Q: What chemical problem does this site pose?

A: The target, biotin carboxyl carrier protein of acetyl-CoA carboxylase from an unclassified Candidatus Arthromitus, presents a strand edge with open backbone hydrogen-bonding groups, beside a greasy surface bordered by acidic residues. A binder has to deal with all of these. Every effect on binding described here comes from structure prediction, not laboratory measurement.

Q: The target sequence is: MISFKEIMELIDKINNSTLSLMEINYQDLYLKLDKESNRLDTGSVNQIAKTSVNNNVKDEVNKIEIPKNSLNEIKEEVSEENVEYITSPMVGTVYLSPAPGKQPYFSVGQSVSCGDTVCIVEAMKLMNEIESEFSGKVLEVLVKDSQMVEFGQKLFKIKKY

The starting design, a 63-residue minibinder, is: DIFLYIKAPSSIIKKFKKFFEELSKNGKVKVEFEPIAGSDNNEEIEIILYKIYKVIKKLVKKQ

Co-folded model of the target and the binder:
Amino acid sequence: MISFKEIMELIDKINNSTLSLMEINYQDLYLKLDKESNRLDTGSVNQIAKTSVNNNVKDEVNKIEIPKNSLNEIKEEVSEENVEYITSPMVGTVYLSPAPGKQPYFSVGQSVSCGDTVCIVEAMKLMNEIESEFSGKVLEVLVKDSQMVEFGQKLFKIKKY
Amino acid sequence: DIFLYIKAPSSIIKKFKKFFEELSKNGKVKVEFEPIAGSDNNEEIEIILYKIYKVIKKLVKKQ
Repeated sequence: MISFKEIMELIDKINNSTLSLMEINYQDLYLKLDKESNRLDTGSVNQIAKTSVNNNVKDEVNKIEIPKNSLNEIKEEVSEENVEYITSPMVGTVYLSPAPGKQPYFSVGQSVSCGDTVCIVEAMKLMNEIESEFSGKVLEVLVKDSQMVEFGQKLFKIKKY
Repeated sequence: DIFLYIKAPSSIIKKFKKFFEELSKNGKVKVEFEPIAGSDNNEEIEIILYKIYKVIKKLVKKQ
């Protein structure tokens, strides 16, 4: 049986590995990640793939196509500020610096790039580095160091470039 | 192309739907969700999903 720690190690490895398929079955989560979407290309039975719920068949590899719903929106006529918010992806305690006594990851007025670490949220004794979703300038910090935050709570106000 | 299938409690899917839908905008990632009945507020699953999101985001940049 795979532990939560082993799952975290597995996820860290998939980024740099030649593995093309990963399947996680943990508590109420089943997740399948396939880095090569052509896997079903070789099967001759390609009609109906709605067997995804067949429980028990955990090492079955199936290609499932996701509908690209959200077709799209209409245009925007109004020129608005490009303000977006970085929100917490989980409940926990936020820390604005990489360690006690260290400088914060950034200051108000500083630019950040998409993918930069902007804070840590501690959950379950794990320090989760939160990355900026946007490239832009930090307009405001909406939380204090060591503050408890909820899922979706706004942490930073960013002016997107 | 990358394919991602997530079967999880619907409350957890709602929390992460925007993150994974963002990844699929470019057509390089296909994401599918299957909601099930289950516990709310599972911190371990939330941590797993956020790490998967970060990994996939990096994989898309490498392509």

How do they meet?

A: The binder's first strand pairs with target Y30 to D34, and its second helix lies between the target's helical F4 to N15 stretch and the region around target M90 and E131. Each round applies several swaps to the working design, the best so far.

Q: Take S39T+I48K+V55H+K58E. Helix residue I48 sits among target F4, I7, Y26 and L29, V55 meets target I11, I14 and N15, and S39 and K58 only graze the target. Would this be a stronger or a weaker candidate?

A: Far weaker, the prediction suggests, with no reliable binding pose. Putting lysine's charge into a hydrophobic cluster is a plausible cause, though it isn't isolated.

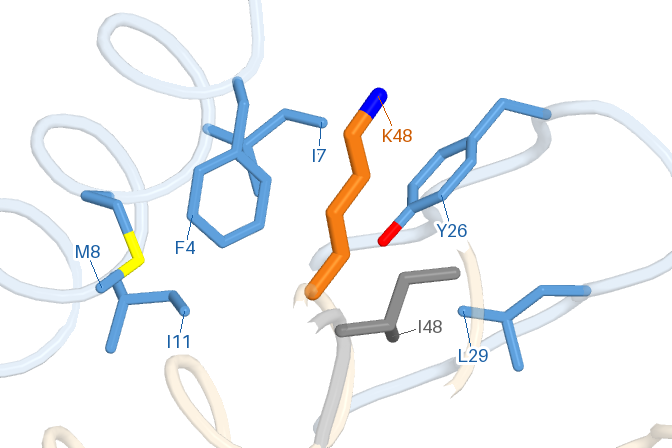
I48K with target F4, I7, Y26 and L29, showing the old side chain gray, the new one orange and the target blue. Throughout, dashed lines are the polar contacts of just the one model drawn; only those that persist from model to model count as bonds in the text.

Q: K7 pairs with target Y30, and K51 forms a salt bridge with target D12. L49 brushes target L29 and L31, while E34 makes no steady contact. Could K7L+E34D+L49R+K51H weaken the interaction?

A: Yes, it likely weakens it greatly, and the pose becomes uncertain. Histidine probably cannot keep the salt bridge, and arginine brings charge close to leucines.

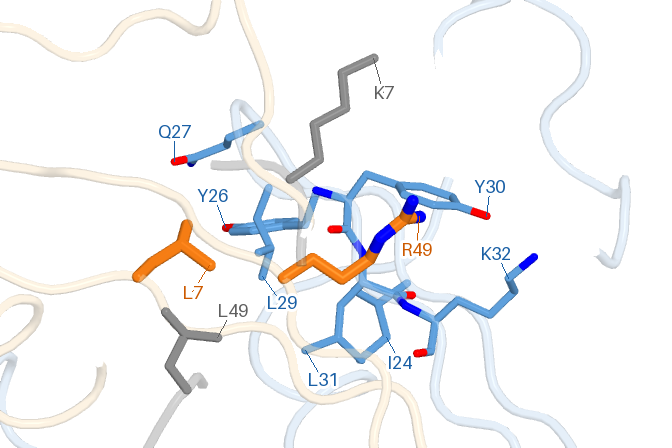
K7L and L49R near target L29, Y30 and L31, laid onto the earlier pose.

Q: Evaluate I2E+I6L+E43I+Y50Q. I2 skims the target strand, I6 touches target L31, and E43 touches target M124. Y50 covers target P89, M90 and I130 and hydrogen-bonds to target E131's backbone.

A: Predicted affinity falls sharply, with no settled pose. Glutamine lacks tyrosine's broad ring, which may be the main loss.

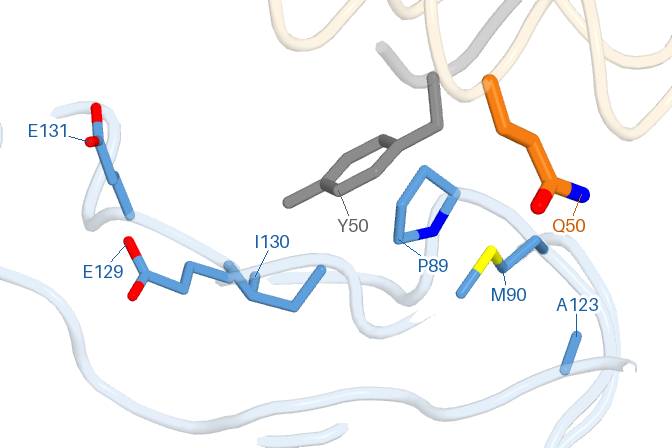
Y50Q with target P89, M90, I130 and E131.

Q: L4 lies against target L31 and L33, and E32 is peripheral. E44 nestles among target F4, Y26 and M124, hydrogen-bonding to target Y26 and Q27. What does L4N+E32W+E44F do to binding?

A: Negative, and strongly so in the prediction, which yields no dependable complex. Phenylalanine cannot make glutamate's hydrogen bonds, and asparagine suits leucine neighbours poorly, so either could contribute.

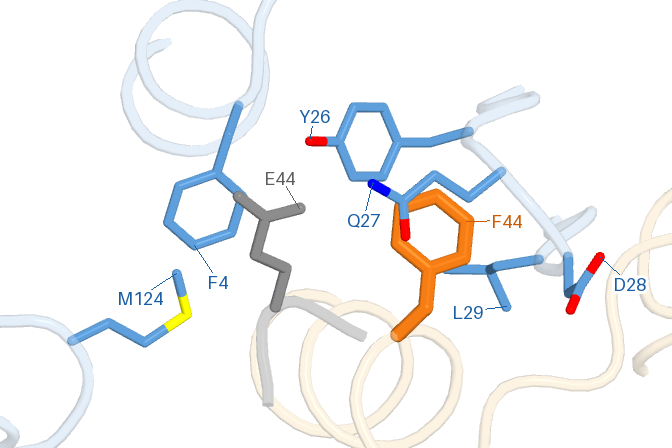
E44F with target F4, Y26, Q27 and M124, laid onto the earlier pose.

Q: Is D1L+I45P+L49M+Y50M a stronger or a weaker candidate? D1 bonds to target S37 through the backbone, I45 touches target D28 and L29, L49 grazes the target strand, and Y50 covers target P89 and M90.

A: Much weaker, it seems from the model, and its placement is unresolved. The ring at binder position 50 is missing again, and proline may disturb the helix.

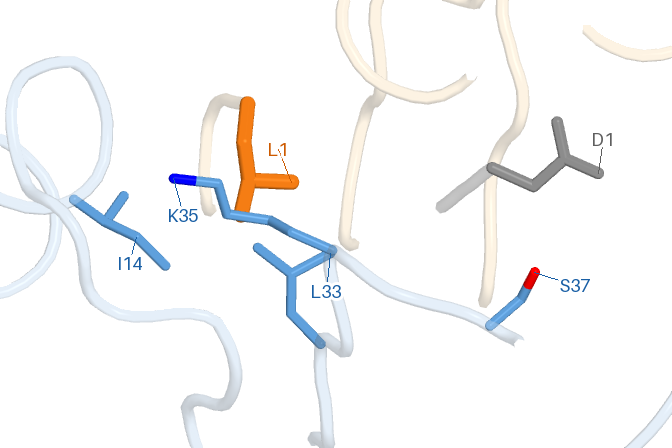
D1L near target K35 and S37, laid onto the earlier pose.

Q: K15, in the first helix, touches target F151, K30 has no lasting contact, and E43 touches target M124. Could K15M+K30E+E43N weaken the interaction?

A: Yes, a large loss is predicted, with no trustworthy pose. These few contacts don't explain it.

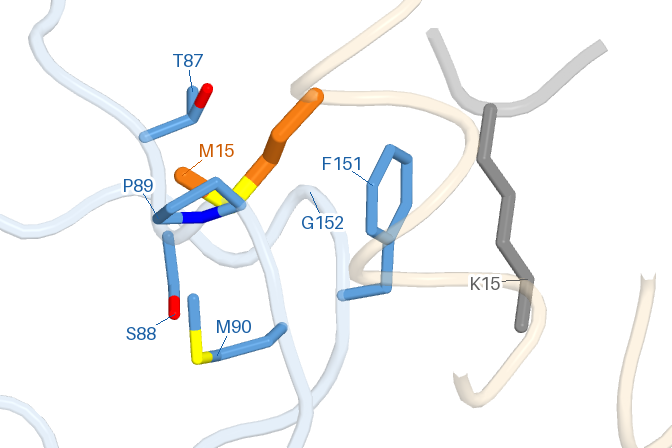
K15M near target P89 and F151, laid onto the earlier pose.

Q: Evaluate F19L+K30A+E34N. F19 rests on target P89, and the other two make no steady contact.

A: There is no discernible effect on predicted affinity. L19 touches target E133 instead, while A30 and N34 stay off the interface, so these positions appear to have some latitude. The starting design remains the working design.

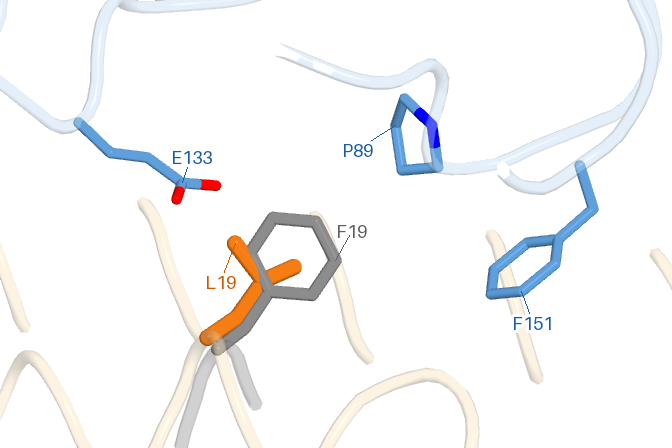
F19L with target P89, E133 and F151.

Q: A8 lies near target D28 and L29, and F16 near target P89 and F151. I36 touches target D28, and E44 bonds to target Y26 and Q27. What is the effect of A8H+F16M+I36K+E44M?

A: Negative, heavily, as modelled, and no clear pose emerges. Methionine, like phenylalanine, gives up the polar tip at binder position 44, though the other swaps may share the blame.

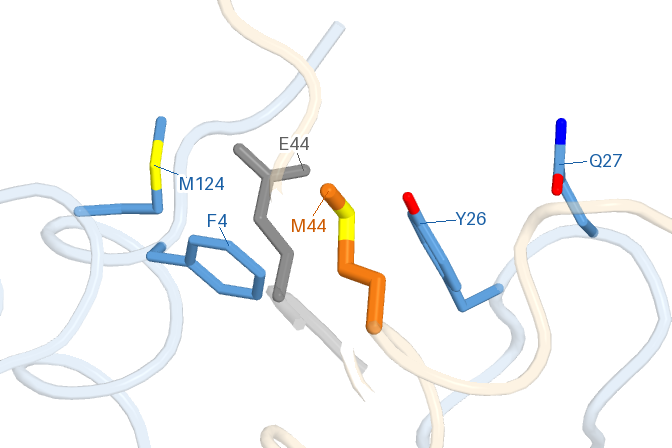
E44M with target F4, Y26, Q27 and M124.

Q: I2 skims the target strand, N42 hydrogen-bonds to target Q27, and I47 fits among target F4, M8, M90, A123 and M124. Would I2V+N42I+I47L be stronger or weaker?

A: Weaker, by the prediction. V2 gains target L33 and K35, but I42 loses contact and L47 leaves target M8. Although binder N41 picks up target Q27, hydrogen bonds from binder D1, E44 and Y50 disappear, suggesting a less well seated interface.

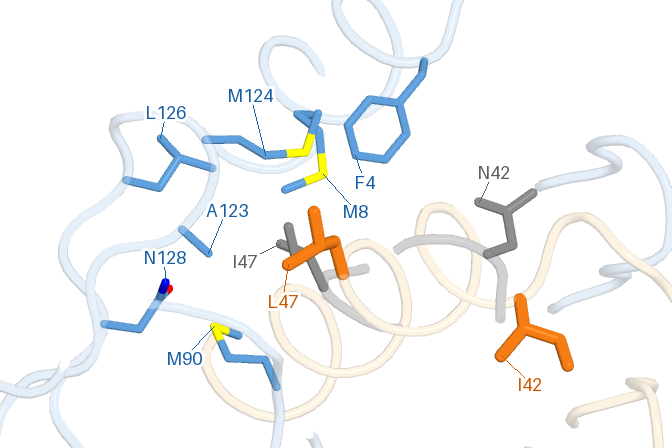
I47L and N42I with target F4, M8, M90 and M124.

Q: Could F19Y+D40Y+I52L+K57R weaken the interaction? F19 rests on target P89, D40 is free of steady contacts, I52 meets target I11 and L31, and K57 only approaches target C114, E131 and S132.

A: Unlikely; it is predicted to strengthen it. R57 forms a salt bridge with target E131, bonds to target S132's backbone and touches target C114. Y19 hydrogen-bonds to target E133, L52 keeps the same partners, and Y40 skims target D28. The new bonds to the acidic border plausibly outweigh some lost hydrophobic contact. All four swaps enter the working design.

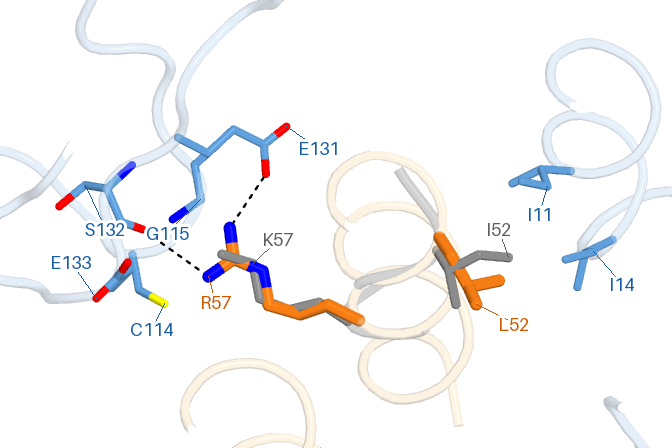
K57R and I52L with target I11, C114, E131 and S132.

Q: Evaluate K7H+I47V+I48Q+I56Y. K7 pairs with target Y30, I47 and I48 fill the hydrophobic patch around target F4, and I56 grazes target L33.

A: Computed affinity drops steeply, and the pose is in doubt. Another polar side chain at binder position 48 is a reasonable suspect.

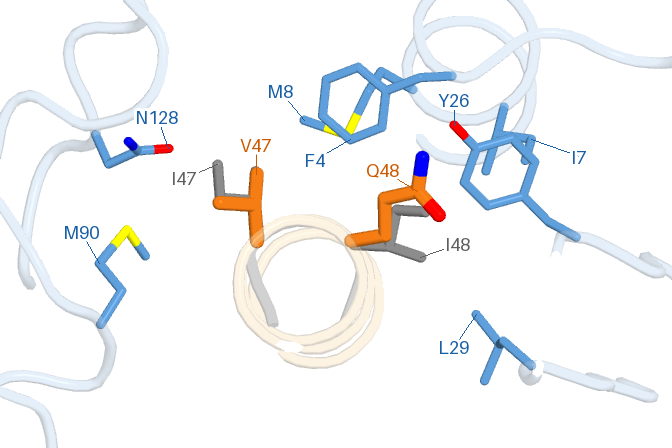
I48Q and I47V with target F4, I7, Y26 and M90, laid onto the earlier pose.

Q: D1 now only hovers near target S37. E43 touches target M124, I45 target L29, and L59 target N15. How does D1S+E43N+I45M+L59M affect binding?

A: Positive, in the prediction. S1 restores the backbone bond to target S37, and both N43 and binder E46 bond to target V91's backbone. M45 adds target D28, and M59 adds target I14 and K35, perhaps through methionine's reach. All four carry forward. E43N also appeared in a poor round, so its value cannot be judged apart from its companions.

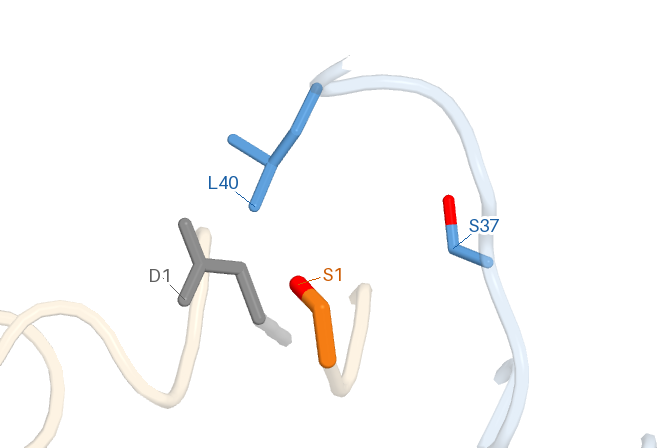
D1S with target S37 and L40.

Q: F3 and K7 pair through the backbone with target D34 and Y30, and L49 brushes target L29 and L31. Is F3M+K7R+L49A stronger or weaker?

A: Weaker, the model suggests. The pairing survives and A49 loses its slight contact, which explains little. Alanine might support the binder's own fold less well.

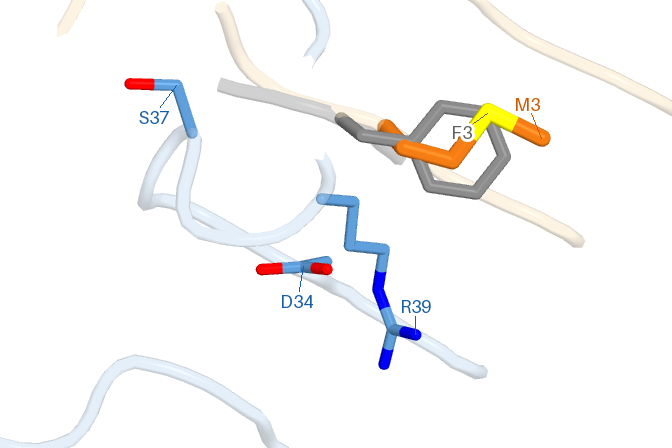
F3M with target D34, S37 and R39.

Q: Could S39A+M45F+K54H+M59L weaken the interaction? S39 grazes target D28, M45 touches target D28 and L29, K54 bonds to target E129's backbone beside target E131, and M59 meets target I14, N15 and K35.

A: Yes, it likely weakens it severely, leaving no credible pose. A rigid ring may crowd position 45, and histidine lacks lysine's reach.

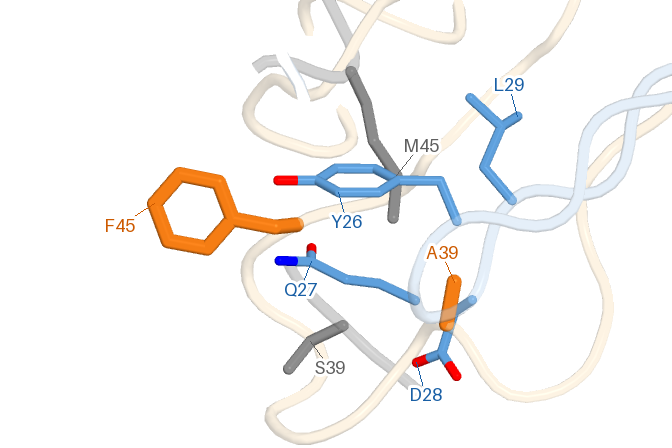
M45F and S39A near target D28 and L29, laid onto the earlier pose.

Q: Evaluate S1R+K18E+N43F+L52F. S1 and N43 bond to the backbone of target S37 and V91 respectively, K18 skims target T87 and E133, and L52 meets target I11 and L31.

A: Predicted affinity decreases greatly. F52 reaches further, to target I14, M22 and L33, but R1 and F43 lose those hydrogen bonds, as does binder E46, and E18 loses contact. Extra hydrophobic contact apparently fails to compensate.

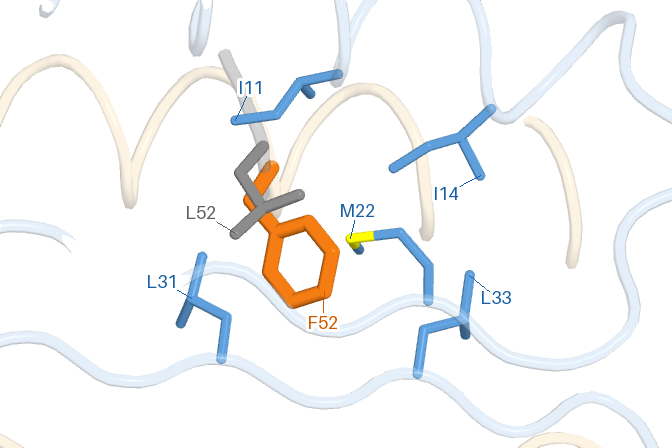
L52F with target I11, I14, M22, L31 and L33.

Q: I2 touches target L33, F3 pairs with target D34, E46 touches target M90 and bonds to target V91, and I47 fills the neighbouring hydrophobic patch. What is the effect of I2L+F3Y+E46M+I47V?

A: Neutral, as predicted. L2 shifts to target K35, Y3 adds contact with target D34, and M46 trades its hydrogen bond for target F151. The smaller V47 loses target A123 and L126. Gains and losses may cancel, and the working design stands.

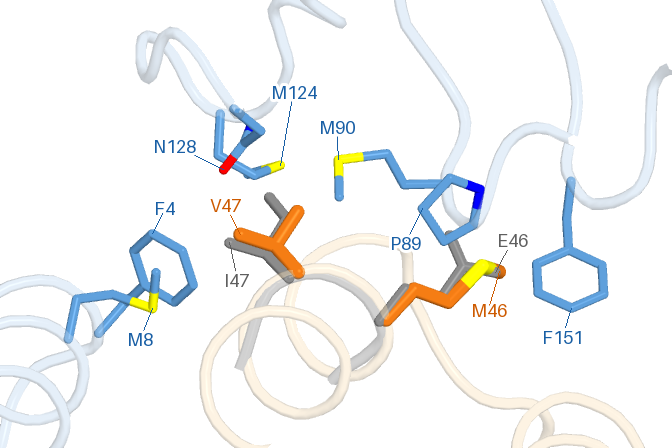
I47V and E46M with target F4, M8, M90 and F151.

Q: Y5 pairs with target K32 and leans on target Y30, E44 bonds to target Y26, and I47 spans target F4 to the M124 region. Would Y5W+E44R+I47V be stronger or weaker?

A: Weaker, it seems from the prediction. R44 keeps the same partners, but W5 leaves target Y30 for K32, and V47 loses target A123, M124 and L126. Valine was tolerated in the previous round, so it may not be the sole cause.

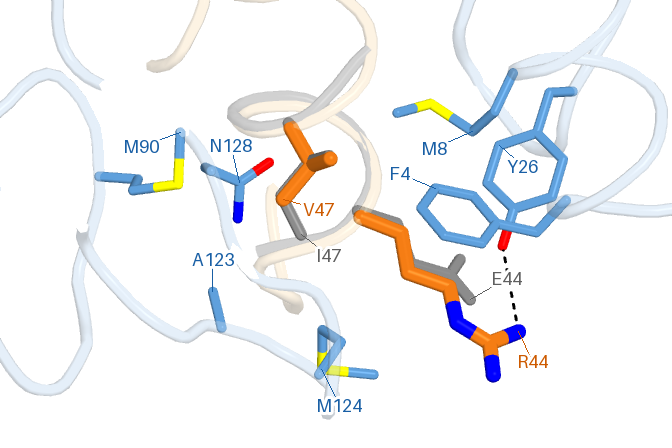
I47V and E44R with target F4, Y26, M90 and M124.

Q: Could I2L+F3Y+V55T weaken the interaction? I2 touches target L33, F3 pairs with target D34, and V55 touches target I11.

A: Unlikely; the prediction is that it strengthens it. L2 meets both target L33 and K35, Y3 lies against target D34, binder Y5 gains target K32, and T55 keeps target I11. Closer contact along the strand may help, though the same strand swaps were part of a neutral round. All three join the working design.

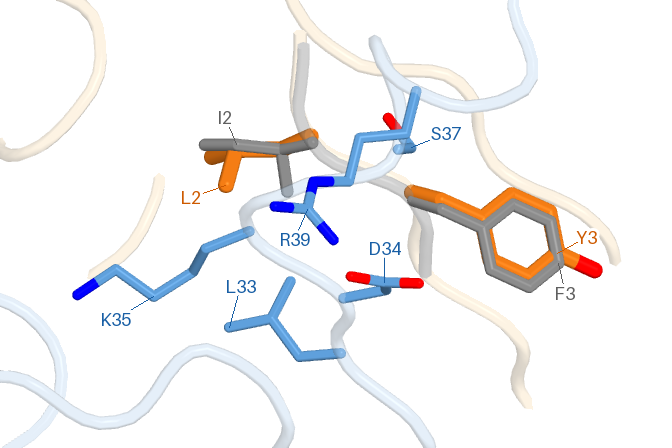
F3Y and I2L with target L33, D34 and K35.

Q: Evaluate A8P+I48V+K51P. A8 grazes target D28 and L29, I48 occupies the cluster around target I7 and Y26, and K51 crosses target M8 and I11 while forming a salt bridge with target D12.

A: Modelled affinity falls a long way, and the pose cannot be trusted. Proline removes the salt bridge and probably breaks the helix, while valine may underfill the cluster.

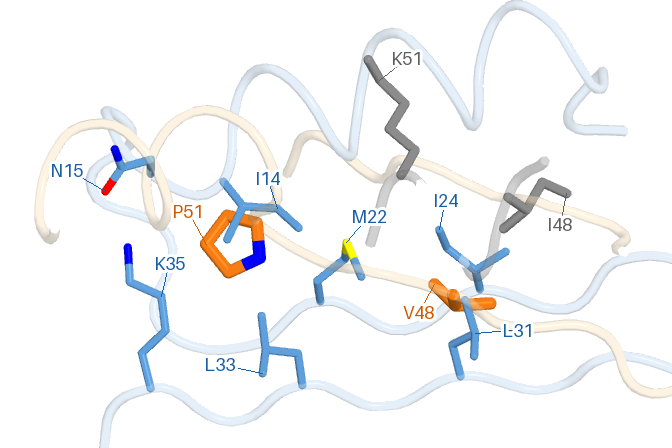
I48V and K51P near target I14, L31 and L33, laid onto the earlier pose.

Q: Which design comes out best?

A: The one carrying F19Y+D40Y+I52L+K57R, D1S+E43N+I45M+L59M and I2L+F3Y+V55T. It is predicted to bind far better than the start, with a confidently modelled interface.

Its sequence is: SLYLYIKAPSSIIKKFKKYFEELSKNGKVKVEFEPIAGSYNNNEMEIILYKLYKTIRKMVKKQ

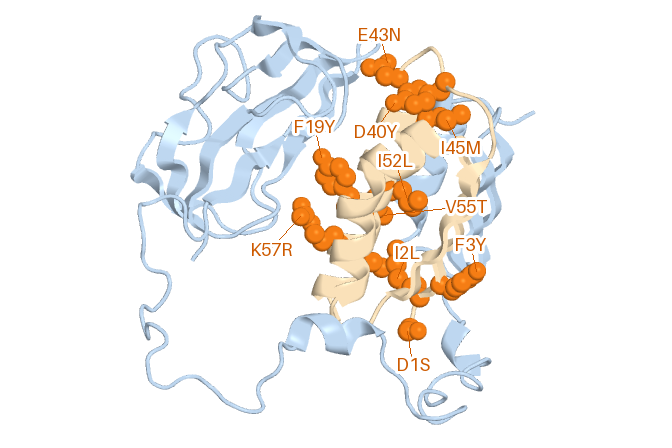
The whole final complex, target pale blue and binder pale orange, with side chains that differ from the start as orange spheres.

Q: What does this target want from a binder?

A: The predictions favor a strand paired with target Y30 to D34, with tyrosines at binder positions 3 and 5 and serine at 1 bonding to target S37. On the helix, they favor aliphatic I47, I48 and L52 against the hydrophobic surface, Y50 over target P89 and M90, and flexible methionines at 45 and 59.

Around that core, they favor binder K51, K54 and R57 reaching target D12, E129 and E131, with binder E44 bonding to target Y26 and N43 and E46 to target V91's backbone.

They disfavor polar residues at binder position 48, nonpolar ones at 44, losing the ring at 50, and prolines in the helix. Because the swaps always come in groups, each of these preferences is an inference.